Side-chain recognition between a minibinder and very short patch repair endonuclease

Very short patch repair endonuclease is an enzyme that nicks DNA beside T:G mismatches to begin their repair.

Target sequence: MPKKYSEERIKVPRFNEESGFYTTPQRSKIMSKIRGKNTIPEMAFRKALYAAGYRYRVDYKKLIGKPDIALNKYKTVIFIDGEYWHGKNWKERKPKIKTNRAFWIAKIERNMQRDEEVNRELERLGYSIFRFWETEVKKELEKCLQLVLKHLDKMENQDNNKLH

Starting sequence of the 84-residue minibinder: MQRRLNEAEKARVVRFLSEKVGEAKSYRFSNYDEEPKESYAQLDYENEKGDLFIFAVAYEIATKKVLILDLQSGESYELDLRKQ

Predicted structure:
Amino acid sequence: MPKKYSEERIKVPRFNEESGFYTTPQRSKIMSKIRGKNTIPEMAFRKALYAAGYRYRVDYKKLIGKPDIALNKYKTVIFIDGEYWHGKNWKERKPKIKTNRAFWIAKIERNMQRDEEVNRELERLGYSIFRFWETEVKKELEKCLQLVLKHLDKMENQDNNKLH
Amino acid sequence: MQRRLNEAEKARVVRFLSEKVGEAKSYRFSNYDEEPKESYAQLDYENEKGDLFIFAVAYEIATKKVLILDLQSGESYELDLRKQ
């Protein structure tokens, strides 16, 4: 029997916008190379990370939540979530399910609860977590990437300072 | 155990849906979500008349049962892959 959804909901952190940005010539060139193809959003994100000089594991089953991208050197994980399975706009979507409601509602709410549990555990383990909606990555790849690159640059500088 | 619908099983899902919403002009499975006992996907579907549908597809691996939700109408269908 699937576990019923808890009545108390904790919202899963999502991509936050930053005001006032610009890109360097190098990063602009990277974006141009990626936008020339109609690719799966996760693949486009991975290609951009690789082009920026970062290496990572994909579908990393050794961590709770099996992150789509794991940058172990930086204790950073990235999830690219499908909107329907992870409950985007769930307040508006839940009432629209007419049949097999018990199954669909329980499944989607369990996914939302599991995302919360996964985030909490990864944070406890010291990981930085990025969760993007797939449509955000598809529509605004550069913006999503800049948030991650800014974080990774910060982590690299902190590590260099500690070595000194 | 198989975690995702294979190509033959996907074709059966599409054929089943053609009887509900019209013959497929094009379709695409994406946004996979896999659990130990279930596999999930999104199905984007265009019929011959140009109508667009988005389905959520749940596949229970042990029973070979497929549950399909029309995300726009809220209607859900069942398909048993073990039956002809």

The target site combined loop residues, including Y84, W85 and the stretch from I97 to N100, with helical residues such as F103, W104, K107 and E134. The binder faced it mainly with its β-strands. All structures and binding effects described here were predicted by computation, and none was measured. Each candidate was made from, and compared with, the best design so far, called the reference.

1. The substitutions V57->L and S76->M together brought a large predicted loss of affinity. Binder V57, on strand 4, had only grazed target W85 and W104. Binder S76, on strand 6, had lain against target T99 and N100, hydrogen-bonding to N100 and W104 and, through its backbone, to T99. The candidate could not be placed reliably on the target. Replacing a small hydroxyl-bearing side chain with a long nonpolar one was a plausible cause, although neither substitution was tested alone.

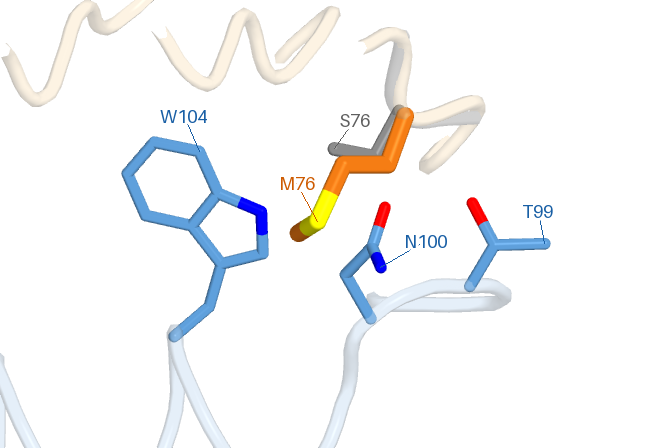
Binder S76->M is shown near target T99, N100 and W104, with the candidate laid onto the reference pose, the old side chain gray, the new one orange and target residues blue. The close-ups each come from a single predicted structure, whose polar contacts are dashed; the text counts only contacts that most of the models share.

2. With G74->N, on strand 6, predicted affinity was lower. The glycine had formed backbone-to-backbone hydrogen bonds with target K98 and T99, whereas asparagine kept no lasting contact. The binder shifted, also losing the hydrogen bonds from its N31 to target E134 and from its S73 backbone to target K98. Glycine's small size and conformational freedom probably helped the two backbones meet.

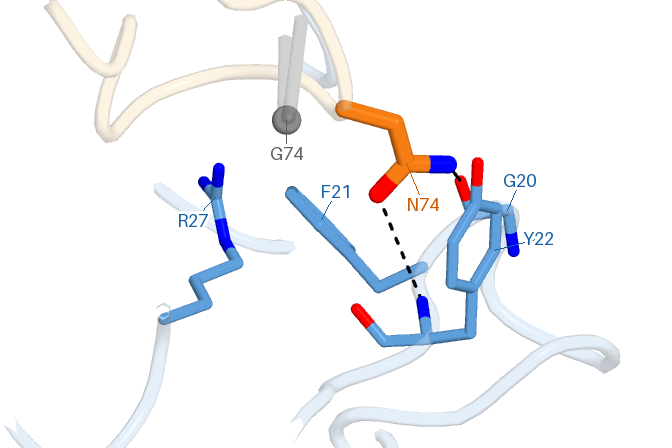
Binder G74->N is shown with target G20, F21, Y22 and R27, with the reference binder laid onto the new pose.

3. A large predicted loss followed the loop substitution L71->R. Leucine had rested against target Y84, and with arginine no dependable binding arrangement emerged. A long, positively charged side chain may have been hard to accommodate beside that aromatic ring.

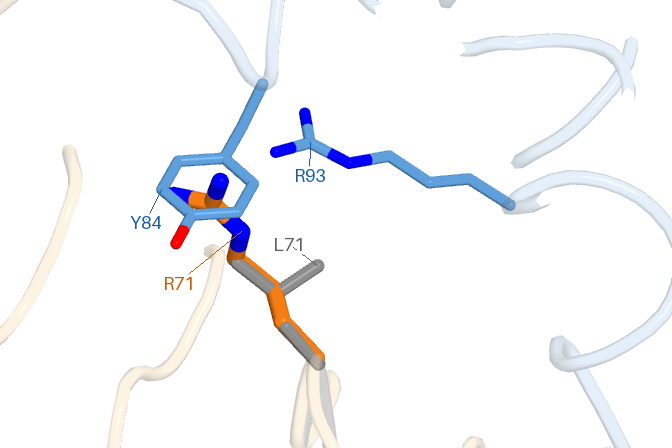
Binder L71->R is shown with target Y84 and R93, with the candidate laid onto the reference pose.

4. Combining E35->N with S76->Y made predicted affinity much lower. Binder E35, on strand 2, had formed salt bridges with target K107 and R114, which neutral asparagine cannot reproduce. Tyrosine retained a hydroxyl at binder position 76, but probably held it too far out to replace serine's hydrogen bonds to target N100 and W104. The candidate's placement was uncertain, and either substitution could have been responsible.

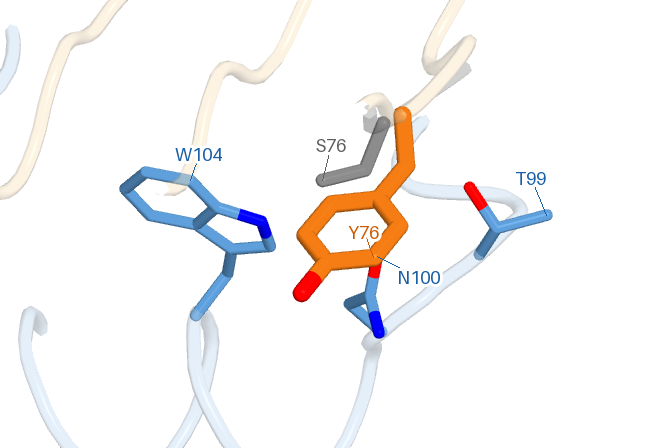
Binder S76->Y is shown with target T99, N100 and W104, with the candidate laid onto the reference pose.

5. The strand 5 pair L67->H and I68->M gave a predicted loss. Histidine still lay against target F103 and W104, and methionine, like isoleucine, only brushed W104. The binder moved, and its S76 lost contact with target N100. A salt bridge arose from binder K10 to target E7 and a hydrogen bond from binder S26 to target R9, but binder E7 also approached the like-charged target E7. Polar histidine may have suited the aromatic patch less well than leucine, though its effect was not isolated.

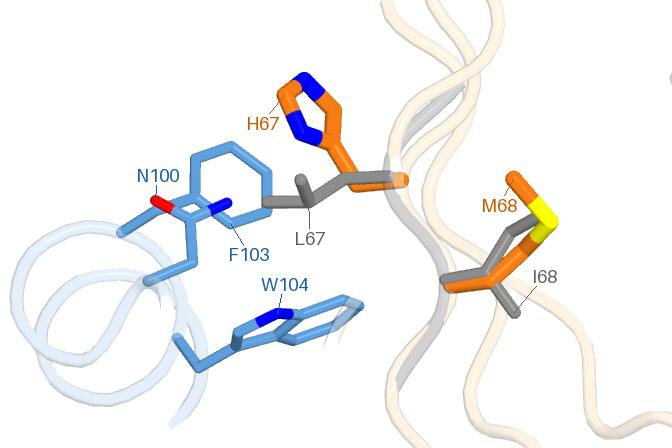
Binder L67->H and I68->M are shown with target N100, F103 and W104, with the reference binder laid onto the new pose.

6. The substitution A58->L, on strand 4, gave a predicted gain, and this candidate replaced the starting design as the reference. Alanine had touched target F103 and W104, while leucine also reached W85 and K107. The larger nonpolar side chain plausibly covered more of the aromatic surface. The binder adopted a different pose, however, so the benefit may not have been purely local.

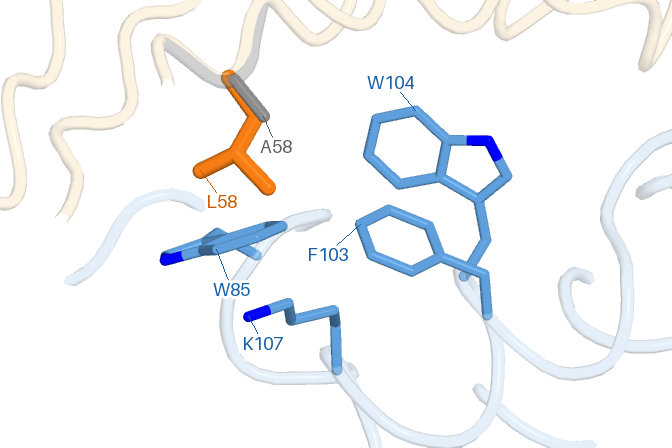
Binder A58->L is shown with target W85, F103, W104 and K107, with the earlier binder laid onto the new pose.

7. At the same position, L58->D lowered predicted affinity. Aspartate remained against target F103 and W104 but no longer reached W85 or K107. The binder shifted, gaining some packing against target N100 and W104 while losing the hydrogen bond from its E34 backbone to target K66. Removing water from a carboxylate beside aromatic rings is costly, which probably contributed.

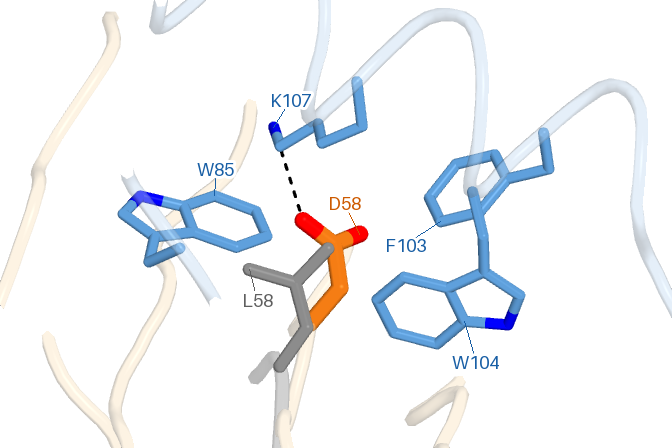
Binder L58->D is shown with target W85, F103, W104 and K107.

8. Predicted affinity was higher with A56->L, also on strand 4, and the new reference carried both L56 and L58. Alanine had scarcely reached target W104, whereas leucine settled against Y84 and W85, apparently filling space beside their rings. As the pose adjusted, the backbone of binder A41 gained a hydrogen bond to target W85, and binder Q42 met target Y84. Binder R28 parted from target I40, and binder D33 lost its hydrogen bond to target W85.

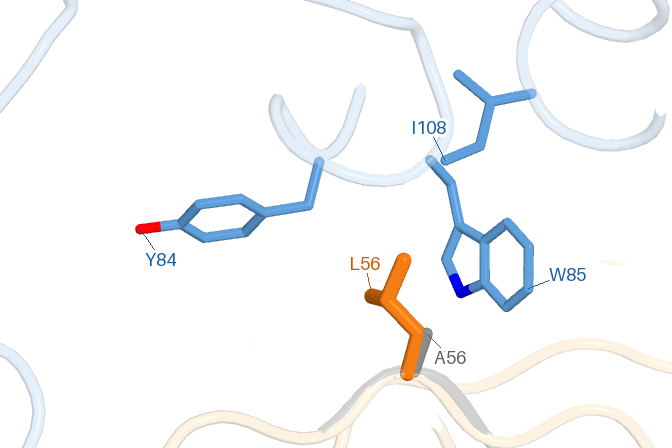
Binder A56->L is shown with target Y84, W85 and I108.

9. On strand 2, D33->Q left predicted affinity essentially unchanged, and the reference was retained. Aspartate had made only marginal contact with target K66, while glutamine hydrogen-bonded to target N111. Binder Q2 also gained a hydrogen bond to target K66, and binder N31 came against target G82. The new hydrogen bonds may have done little more than replace bonds to water.

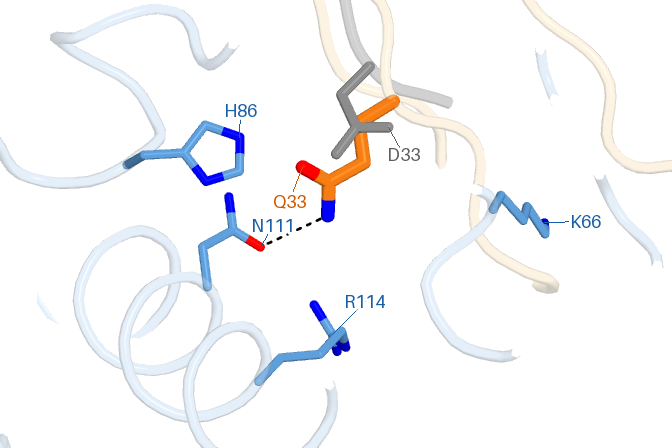
Binder D33->Q is shown with target K66, H86, N111 and R114.

10. The substitution L56->V produced a predicted loss. Valine kept contact with target Y84 and W85 and added W104, and in the shifted pose binder D33 hydrogen-bonded to target W85 and H86. However, target W85 lost its hydrogen bond to the backbone of binder A41 and its packing with binder L58. Leucine's longer reach seemed to seat the surrounding residues better than the β-branched valine did.

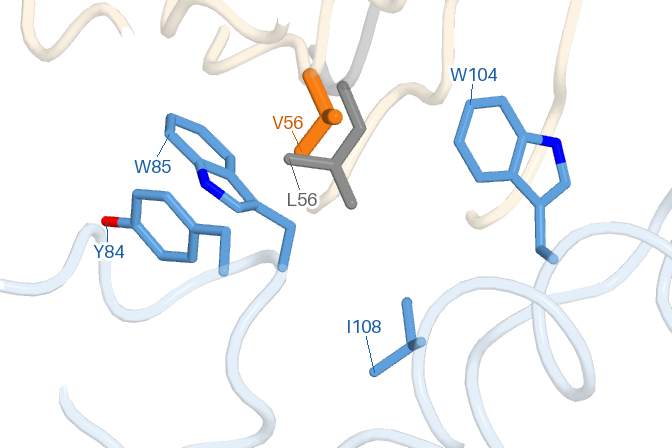
Binder L56->V is shown with target Y84, W85, W104 and I108.

11. With D44->V, on strand 3, predicted affinity was much lower. Aspartate had had no persistent partner, but valine met target I34, as did binder L52 and I54 after a shift in pose. Binder Y40 gained contact with target K107, while binder L58 came away from target W104. The added nonpolar surface may have drawn the binder toward target I34 at the expense of its fit on the aromatic patch.

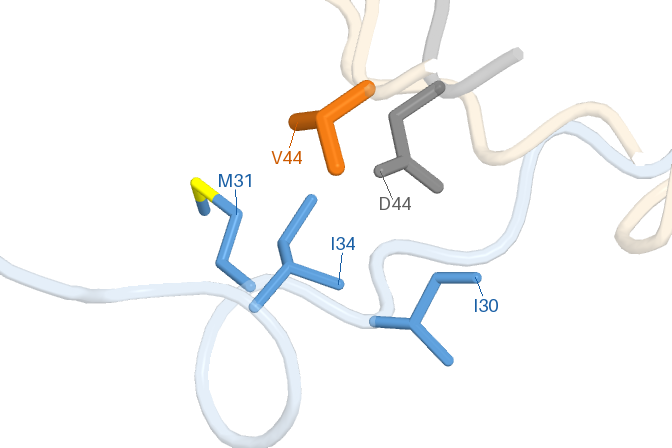
Binder D44->V is shown with target I30, M31 and I34.

12. A predicted loss accompanied R28->K and D44->L together. On strand 1, arginine had skimmed target I40, whereas lysine lay against target I34. The new leucine met target K33 and I34. The binder moved, bringing its L52 against target I30 and its G50 backbone into a hydrogen bond with target R27. A nonpolar residue at binder position 44 again coincided with unrewarded contacts in this region, although its share of the loss could not be separated.

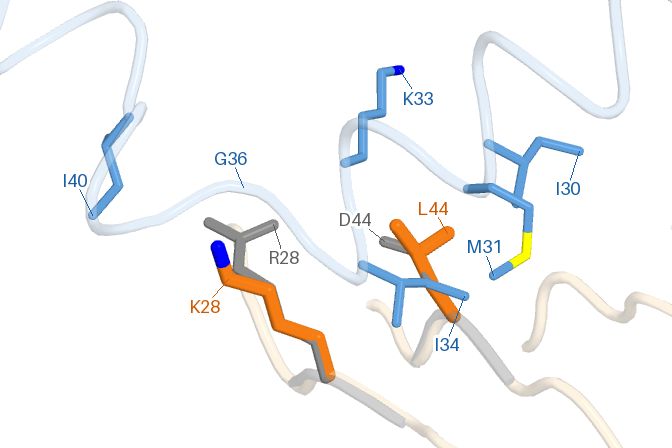
Binder R28->K and D44->L are shown with target I30, M31, K33, I34, G36 and I40.

13. The pair L58->M and E75->P led to a large predicted loss. Methionine kept contact with target F103 but gave up W85, W104 and K107. Proline, like glutamate, made only glancing contact with target K98 and T99. As the pose shifted, target K107 exchanged its salt bridge with binder E38 for bridges with binder D33 and E35, and target R114 lost its bridge to binder E35. Poorer aromatic packing could have been responsible, as could proline distorting strand 6 between the hydrogen-bonding G74 and S76 of the binder.

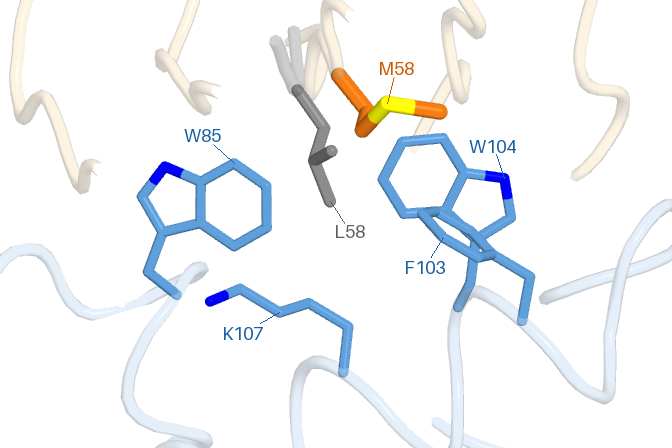
Binder L58->M is shown with target W85, F103, W104 and K107.

14. The pair L58->A and L71->T led to a predicted gain, and this candidate, which retained L56, became the reference. Alanine touched only target F103 and W104, and threonine preserved the loop's contact with target Y84. In the adjusted pose, target K107 formed salt bridges with binder D33 and E35 instead of E38 and lay against binder Y40. Packing was lost between binder Q42 and target Y84 and between binder S76 and target W104. With binder L56 present, a second leucine nearby may have become unnecessary, but neither substitution could be credited alone. Similar salt bridges had appeared in candidate 13, so they did not by themselves explain the gain.

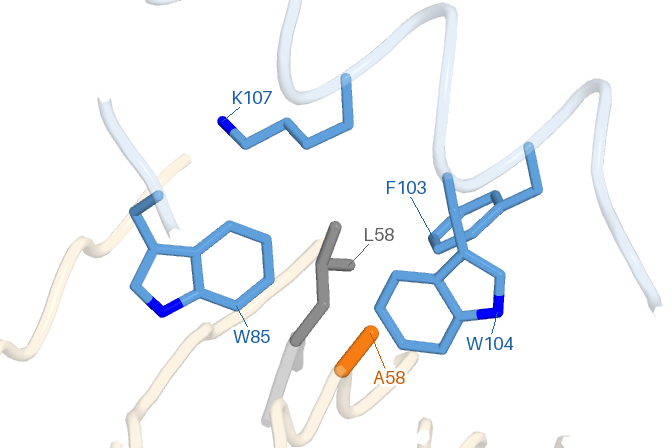
Binder L58->A is shown with target W85, F103, W104 and K107.

15. Predicted affinity was lower with S26->N and L67->M. Binder position 26, on strand 1, stayed in faint contact with target R35, and methionine lay against target N100, F103 and W104 just as leucine had. The contacts did not explain the loss.

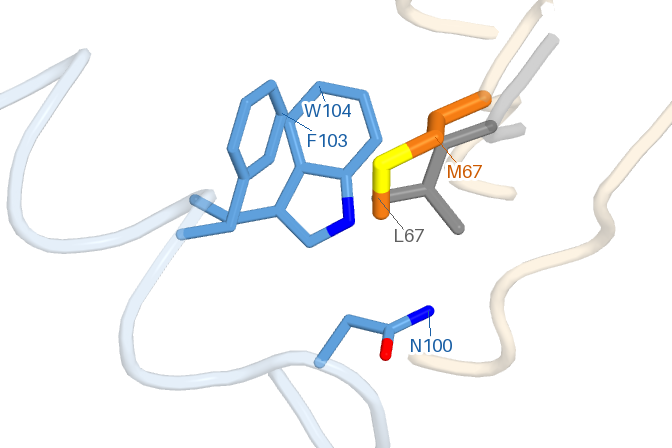
Binder L67->M is shown with target N100, F103 and W104.

16. The substitution E75->N made no appreciable difference to predicted affinity and was not carried forward. Glutamate had rested against target K98, whereas asparagine only brushed K98 and T99 in a shifted pose. Neither that packing nor the negative charge appeared essential.

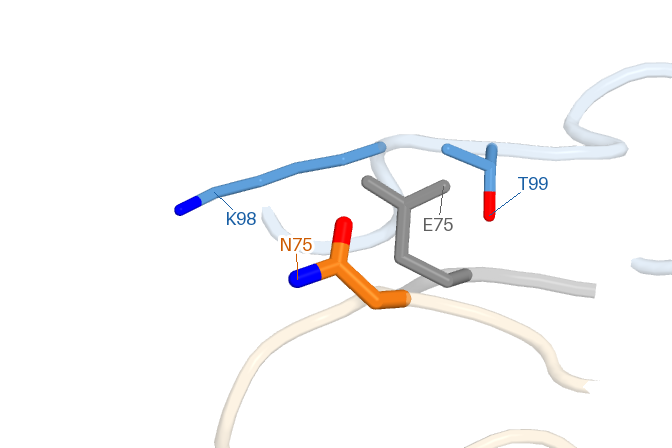
Binder E75->N is shown with target K98 and T99.

Candidate 14 was the best overall, with a confidently modelled interface and a large predicted gain over the start. Because binder position 58 had returned to alanine, it differed from the starting design only by A56->L and L71->T.

Final sequence: MQRRLNEAEKARVVRFLSEKVGEAKSYRFSNYDEEPKESYAQLDYENEKGDLFIFLVAYEIATKKVLILDTQSGESYELDLRKQ

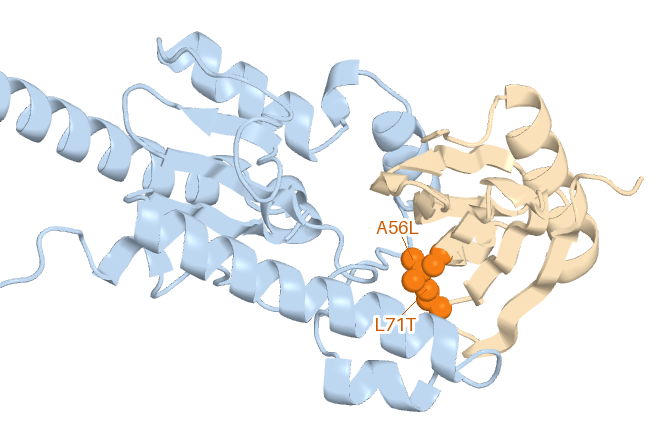
The whole final complex is shown with the target pale blue, the binder pale orange and the side chains from A56->L and L71->T as orange spheres.

The predictions favored a nonpolar strand face fitted to target Y84, W85, F103 and W104, supplied by binder Y40, I54, L56, A58, L67 and L69. Leucine did better than alanine or valine at binder position 56. At position 58, leucine helped while position 56 was alanine, alanine served alongside L56 and T71, and aspartate was disfavored. Leucine remained the choice at position 67, although its alternatives were tested only in pairs. Position 71 accepted leucine or threonine against target Y84, but not arginine.

Around this core, the predictions favored binder G74 and S76 for hydrogen bonding to the target K98 to N100 loop and W104. The best design also set binder D33 and E35 against target K107, though D33 had been replaceable in an earlier pose. Candidates with larger residues at binder positions 74 or 76, proline at 75 or a nonpolar residue at 44 all had lower predicted affinity, with the evidence at 75 and 76 coming from paired substitutions. Preserving the aromatic fit and the backbone pairing appeared to matter more than adding contacts at the rim.